# An antibody Fv against a molybdopterin synthase sulfur carrier subunit

The surface our antibody covered was made mostly of loops and the C-terminal tail, with charged residues beside a small hydrophobic patch. It belonged to the molybdopterin synthase sulfur carrier subunit of a Chthoniobacterales bacterium. All structures and binding effects here were computed, not measured.

The target: MKVQLFSQLKEIVGASELTLDLPEGTPVAQLLARLYRDFPALAQWDRNLLVGVGVDFVGRDHLLRTDDQIAIMPPVQGG

The starting Fv: VH: QVQLQESGPGLVEPSGTLSLTCAVSGGSISRYNYWTWVRQTPGTGLEWIGEINSGGSTNYNPSLKSRVTISVDKSKNQFSLKLSSVIAADTAAYYCARYDSRTASFDYWGQGTLVTVSS VL: DIQMTQSPSSLSASVGDRVSITCRASQNIYFGPNWYQQKPGKAPKLLINAANNLQSGVPSRVSGSGSGTDFTLTISSLQSEDFATYYCQQAYYDTLTFGQGTKVEIK

The predicted pose of the binder on its target:
Amino acid sequence: MKVQLFSQLKEIVGASELTLDLPEGTPVAQLLARLYRDFPALAQWDRNLLVGVGVDFVGRDHLLRTDDQIAIMPPVQGG
Amino acid sequence: QVQLQESGPGLVEPSGTLSLTCAVSGGSISRYNYWTWVRQTPGTGLEWIGEINSGGSTNYNPSLKSRVTISVDKSKNQFSLKLSSVIAADTAAYYCARYDSRTASFDYWGQGTLVTVSS
Amino acid sequence: DIQMTQSPSSLSASVGDRVSITCRASQNIYFGPNWYQQKPGKAPKLLINAANNLQSGVPSRVSGSGSGTDFTLTISSLQSEDFATYYCQQAYYDTLTFGQGTKVEIK
Repeated sequence: MKVQLFSQLKEIVGASELTLDLPEGTPVAQLLARLYRDFPALAQWDRNLLVGVGVDFVGRDHLLRTDDQIAIMPPVQGG
Repeated sequence: QVQLQESGPGLVEPSGTLSLTCAVSGGSISRYNYWTWVRQTPGTGLEWIGEINSGGSTNYNPSLKSRVTISVDKSKNQFSLKLSSVIAADTAAYYCARYDSRTASFDYWGQGTLVTVSS
Repeated sequence: DIQMTQSPSSLSASVGDRVSITCRASQNIYFGPNWYQQKPGKAPKLLINAANNLQSGVPSRVSGSGSGTDFTLTISSLQSEDFATYYCQQAYYDTLTFGQGTKVEIK
């Protein structure tokens, strides 16, 4: 799965994109747990991380597909 | 559009369990938001109790963590609070609220319900 | 836990007055506090998120400013509907915390 990282999250990860070997149907919560294991500084952002799939923000129980356009974003300022 | 409404008993005996439900309408509880309980007293002001996301992950105020359970029922579009072993200091107005992770703020609140702990 | 300290605890003012309420965080809260207005018997209402972002439907006389640990809510010309209690609240750290409130009363 390809995961795009935005804003200050790129500095934490050291990249704008990651490729993760996660199976079809992985919940967003499990994707995030893998990221927090690899990048512990992301864990402090947990409540404030938004996960986008295509043009939609999704919940932690959302099941991912291997071809999803996945984005992880911090809070949006200014409305 | 989103509306939240608390329900549950307004009176709880000492050592009992405070149990409240928040019904969500005009929006799905399965979204990216956190669903939150906050309480208020004249003496302590606003106090965050804890939160739950649609995946069932919870965060609790450390001062209450040993007594708090927050749960979600996605099929009913509801979330709930249980606070065990209540004492007089737990007398408060209890609010449910939506935490919008996009703005990092509580954008919708229930109207609140007073819960009194008395013998 | 991060303490949010508001000043003053209360103030008396007249319609047309400029009022300012301060909120100090015990540590840097990065994207700034939220500000809520609460009237008796009602739930808090979000006015401002992230220090200075005015919510839809909130009049432009209400503004927020500050950075780091020191923040201010300002009402430039107080109206009758502005008599209420105001709370700041940080959302960066794990435990969400509110200021103790500032009651704005009619003089």

Numbering runs sequentially along each chain. Antibody residues carry VH or VL, and unlabeled residues are the target's.

At the start, both chains converged on the loop holding Arg47 and Asn48. VH also covered Leu50, Phe57, Arg60 and Asp61. Each variant was built on and compared with the best design so far, which I'll call the template.

## VH S101T and VL Y92W

Our model suggested that VH S101T with VL Y92W hindered recognition of the target. VH Ser101, in CDR-H3, had hydrogen-bonded to the Arg47 backbone and rested against Leu50, while VL Tyr92 grazed Gln44, Trp45 and Asn48. Both changes added bulk, but without a reliable pose we couldn't blame either. We kept the starting design.

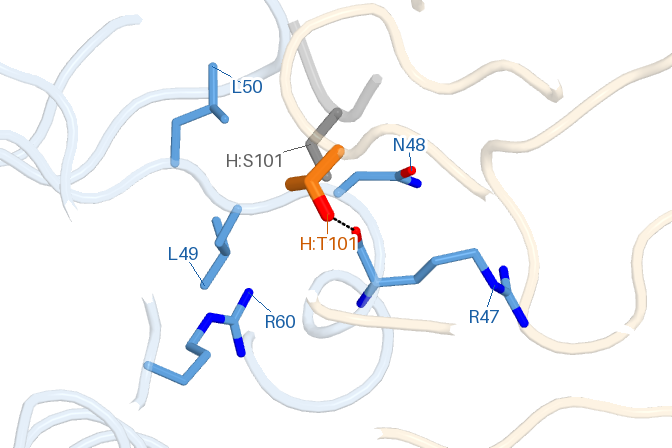
VH S101T near Arg47, Asn48 and Leu50, with the old side chain gray, the new one orange and target residues blue. In every panel, a dashed line is a polar contact in that particular model; the description keeps to bonds found in a majority of the models.

## VH Y34W, VH S101T and VL A91S

VH Y34W, VH S101T and VL A91S were together predicted to be favorable for binding. In CDR-H1, VH Trp34 still lay against Arg47 and added a hydrogen bond to its backbone, something the indole NH can donate. VH Thr101 lost serine's backbone bond but touched Asn48 as well as Leu50. VL Ser91 preserved a backbone bond to Asn48. No one change could claim the credit, and all three entered the template.

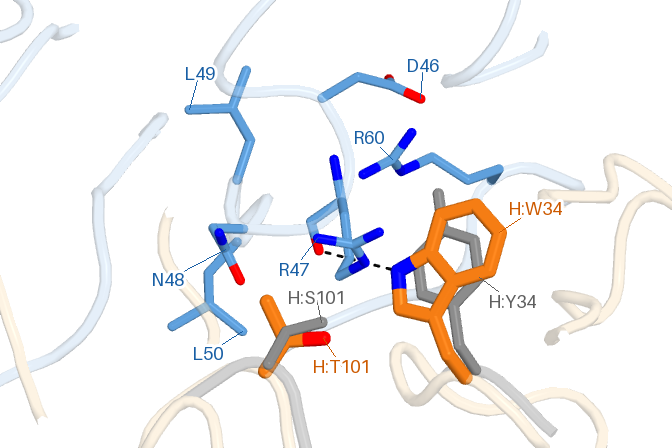
VH S101T and VH Y34W beside Asp46, Arg47, Asn48 and Leu50.

## VH Y99R and VL L96I

With VH Y99R and VL L96I, predicted affinity was severely compromised. Both original residues had lain against Arg47, and VH Tyr99 had also hydrogen-bonded to Asn48. No dependable pose emerged, though trading an aromatic ring for a positive charge beside Arg47 seemed the likelier problem. The template stood.

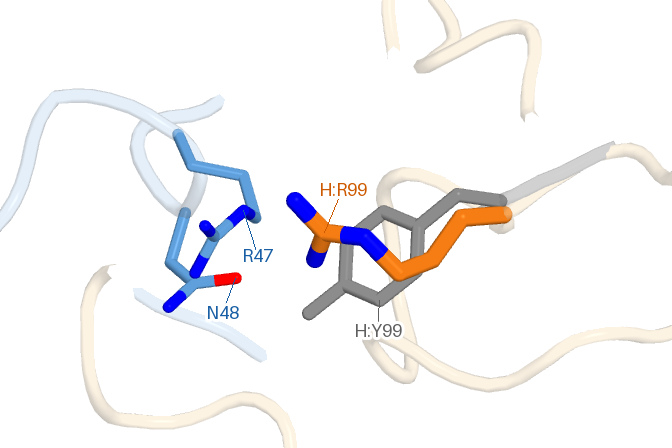
VH Y99R near Arg47 and Asn48, overlaid on the template's pose.

## VH N53L, R102D and A104P

The model suggested that VH N53L, R102D and A104P hindered recognition. The pose shifted, with VH residue 53 moving from Arg60 to Phe57 and Val58, and VH residue 104 from Pro75 to Asn48. VH Asp102 touched Val76 but lacked arginine's backbone bond there and its reach across Leu50 and Phe57. VH Trp34 also lost Arg47. New contacts elsewhere apparently didn't compensate, and we dropped the variant.

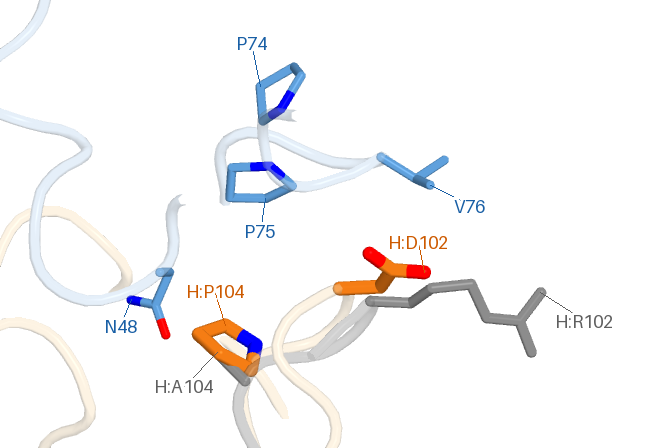
VH R102D and A104P near Asn48, Pro75 and Val76, with the old binder overlaid on the new pose.

## VH T103L and VL L96I

VH T103L with VL L96I was computed to be favorable for binding. VH residue 103 made no lasting target contact before or after, and VL Ile96 met Arg47 as leucine had. VL Ser91 gained a backbone bond to Arg47, perhaps through subtle loop repacking. Both changes joined the template, which strengthened the suspicion against VH Y99R.

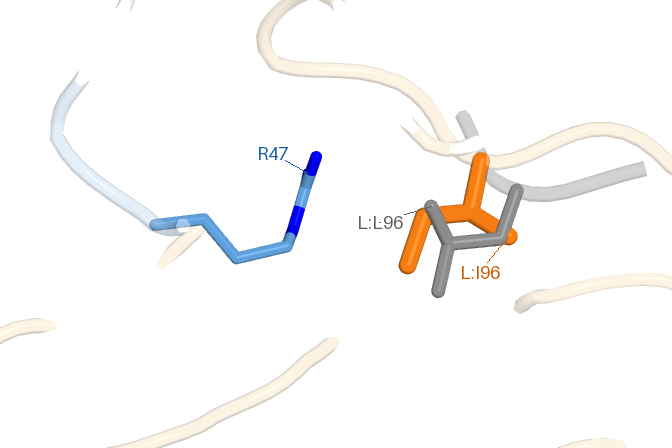
VL L96I beside Arg47.

## VH E51I and L103M

For VH E51I with L103M, computed affinity fell sharply, and the pose was uncertain. VH Glu51, in CDR-H2, had formed a salt bridge with Arg47, whereas VH Leu103 had no stable contact. Isoleucine cannot balance arginine's charge, so the missing bridge was the natural suspect. We took neither change.

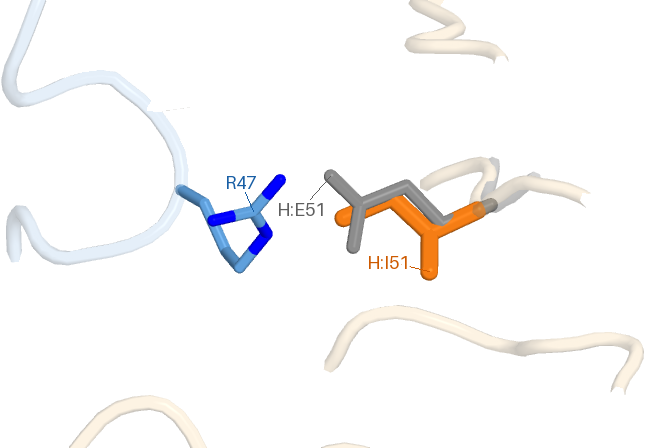
VH E51I beside Arg47, overlaid on the template's pose.

## VH Y32L and VL F31R

The model suggested that VH Y32L with VL F31R greatly hindered recognition. VH Tyr32 had covered Leu50 and Phe57, and VL Phe31 had nestled against Trp45, Asn48, Pro75 and Gln77. Removing both rings may have cost too much nonpolar contact, though we had no trustworthy pose to check. The template stayed.

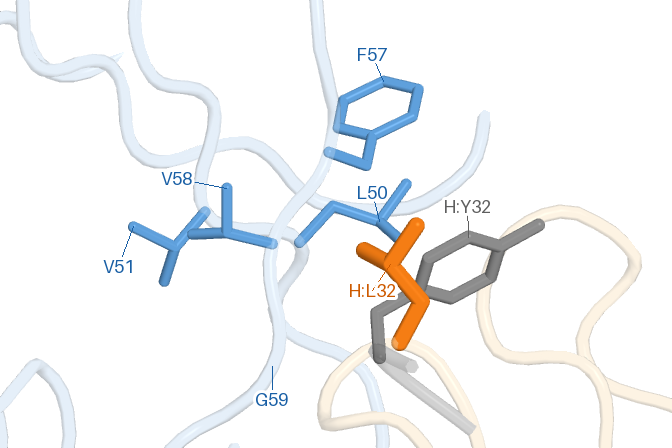
VH Y32L near Leu50 and Phe57, overlaid on the template's pose.

## VH S54K, VL G32R and VL Y92Q

VH S54K, VL G32R and VL Y92Q were predicted to be strongly unfavorable as a set. VH Ser54 had hydrogen-bonded to Asp61, VL Gly32 had brushed Gln77, and VL Tyr92 had leaned on Trp45. Crowding from two long side chains, or the lost ring, might explain it, but the variant had no convincing pose. We set it aside.

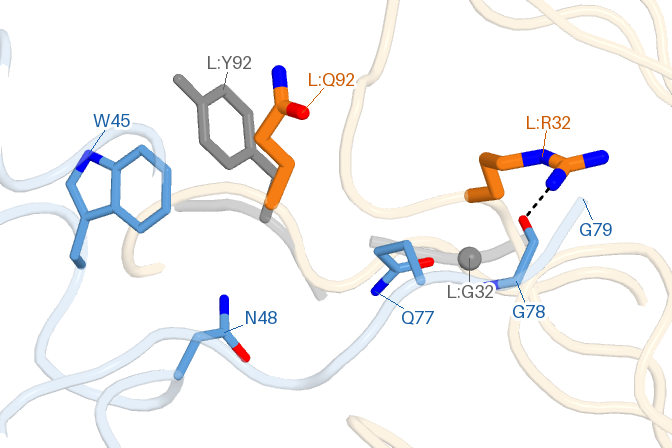
VL Y92Q and G32R near Trp45, Asn48 and Gln77.

## VH T101K, VL S91R and VL T95G

With VH T101K, VL S91R and VL T95G, predicted affinity was badly compromised. In this template, VH Thr101 and VL Ser91 both hydrogen-bonded to the Arg47 region, which VL Thr95 only skimmed. The pose was unresolved, but long, positive side chains probably suited this close approach to an arginine poorly. Nothing was carried forward.

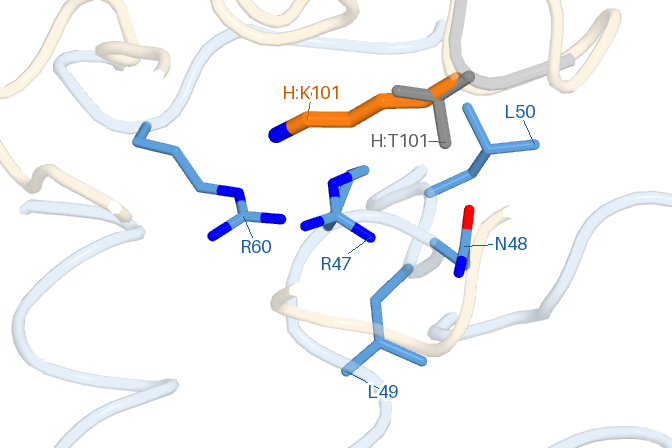
VH T101K near Arg47, Asn48 and Leu50, overlaid on the template's pose.

## VH E51R and S54K

Our model suggested that VH E51R with S54K severely hindered recognition, and it offered no reliable pose. The changes replaced Arg47's salt-bridge partner with a like charge and removed the serine bonded to Asp61. Each position had now figured in two large losses, though never alone. We retained the template.

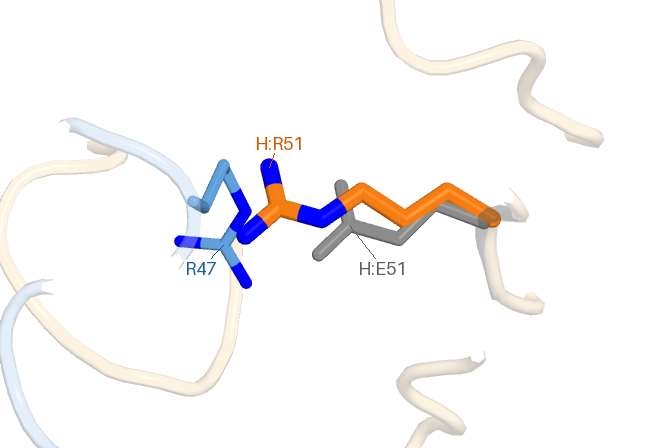
VH E51R beside Arg47, overlaid on the template's pose.

## VH R102G and VL D94E

VH R102G with VL D94E was computed to be highly unfavorable. VL Glu94 preserved the backbone bond to Arg47. VH Gly102 made a backbone bond to Val51, but had no side chain to cover Leu50 and Phe57. The pose shifted, and VH Tyr32 left that patch too, for Ala33, Tyr36 and Arg60. Uncovering the patch plausibly drove the loss, and the template stood.

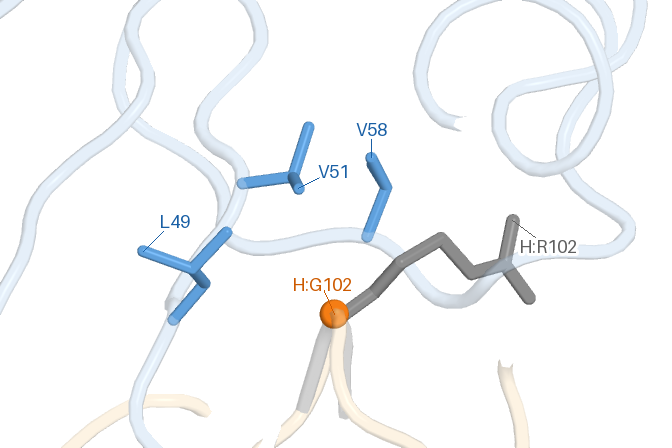
VH R102G near Leu49, Val51 and Val58, with the old binder overlaid on the new pose.

## VH Y32L, R102L and L103N

For VH Y32L, R102L and L103N, expected affinity dropped steeply. VH Leu32 touched Phe57 and Val58 instead of Leu50 and Phe57, and VH Leu102 scarcely reached the patch. VH residue 103 still made no steady contact, and VH Ser54 lost Asp61. Hydrophobicity seemed insufficient without reach, and we discarded the variant.

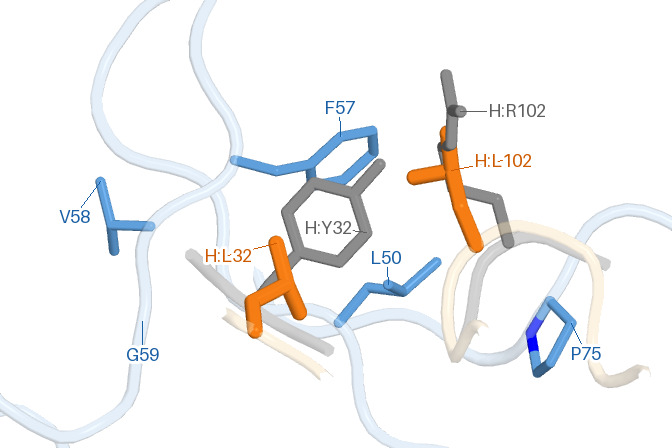
VH Y32L and R102L near Leu50, Phe57 and Val58.

## VH N53R and G55V

The model suggested that VH N53R with G55V hindered recognition. VH Asn53 had rested against Arg60; arginine bonded to the Arg47 backbone but brought its positive charge near Arg60's. VH Val55 pressed on Asp61, which glycine had only grazed. The bonds from VH Ser54 to Asp61 and VL Tyr93 to Arg47 disappeared. Repulsion and crowding may have outweighed the gains, so the template stayed.

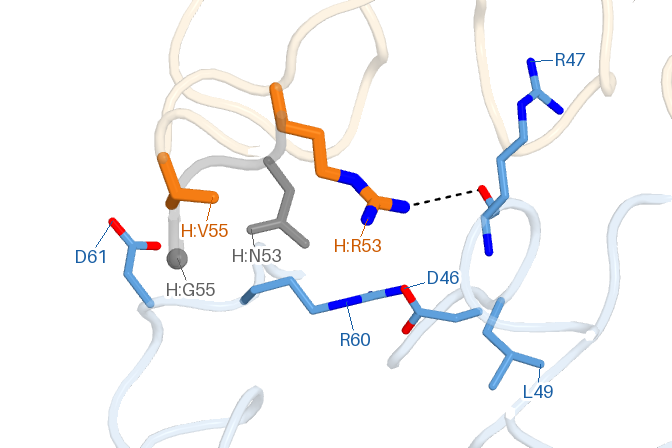
VH N53R and G55V near Arg47, Arg60 and Asp61.

## VH R31S and VL Y92W

VH R31S with VL Y92W was predicted to be favorable for binding. VH residue 31 remained in marginal contact with Gly59. The larger ring of VL Trp92, in CDR-L3, covered Gln44 as well as Trp45, and VH Ser54 gained a bond to the Arg60 backbone. Both changes entered the template. VL Y92W and VH S101T, unfavorable as our first pair, now coexisted, so their surroundings apparently mattered.

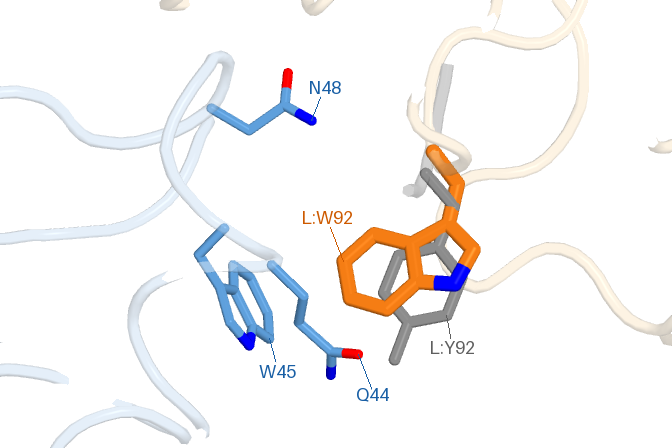
VL Y92W beside Gln44, Trp45 and Asn48.

## VH Y32I and G55Y

With VH Y32I and G55Y, predicted affinity was compromised. VH Tyr55 reached well beyond glycine, touching Pro27, Ala29, Arg60 and Asp61 and hydrogen-bonding to Gln30. But VH Ile32 traded Leu50 for Val58, and the bonds from VH Ser54 to Arg60 and VH Arg102 to Val76 vanished. New peripheral contacts apparently couldn't repay those losses, and we kept the template.

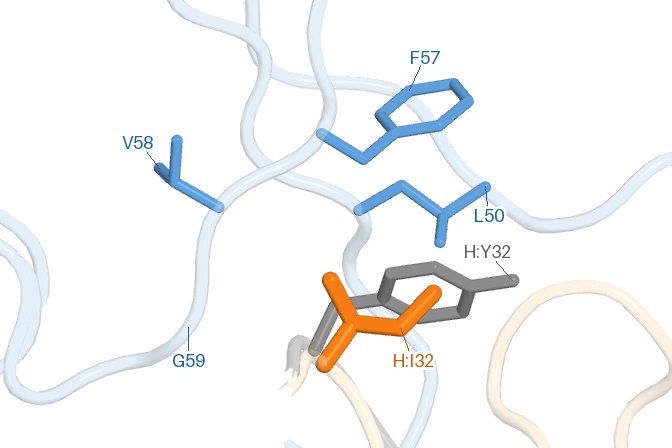
VH Y32I near Leu50, Phe57 and Val58.

## What this target wanted

The best design carried VH R31S, Y34W, S101T and T103L with VL A91S, Y92W and L96I. It was predicted to bind far better than the start, with a confidently modelled interface.

Its sequence: VH: QVQLQESGPGLVEPSGTLSLTCAVSGGSISSYNWWTWVRQTPGTGLEWIGEINSGGSTNYNPSLKSRVTISVDKSKNQFSLKLSSVIAADTAAYYCARYDTRLASFDYWGQGTLVTVSS VL: DIQMTQSPSSLSASVGDRVSITCRASQNIYFGPNWYQQKPGKAPKLLINAANNLQSGVPSRVSGSGSGTDFTLTISSLQSEDFATYYCQQSWYDTITFGQGTKVEIK

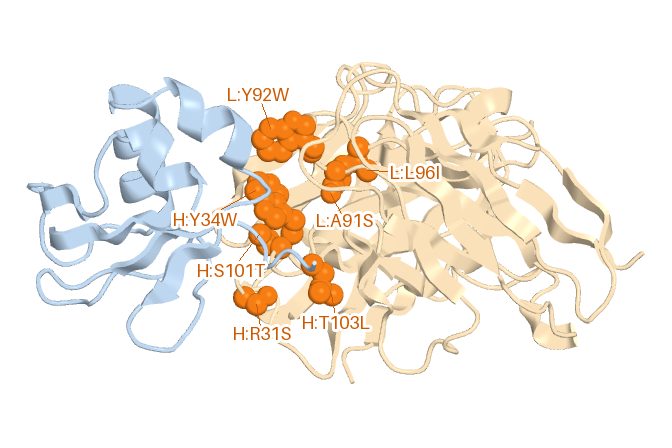
The final complex, with the target pale blue, the binder pale orange and side chains differing from the start as orange spheres.

The predictions favored enclosing Arg47 and Asn48, with an acid at VH 51, aromatic rings at VH 34 and 99, and an aliphatic side chain at VL 96. Small residues at VH 101 and VL 91 fitted close by, and the backbone of VL 91, 93 and 94 supplied hydrogen bonds.

On the flanks, they favored tyrosine at VH 32 and long-reaching arginine at VH 102 over Leu50 and Phe57, with aromatics at VL 31 and 92 toward Pro75 and Trp45. Near Arg60 and Asp61, the best design kept compact residues at VH 53 to 55, and framework VH Lys74 salt-bridged to Asp61.

They disfavored new positive charge near Arg47 or Arg60, smaller side chains over the hydrophobic patch, and bulk at VH 54 or 55. Because changes always came in groups, these preferences remained inferences.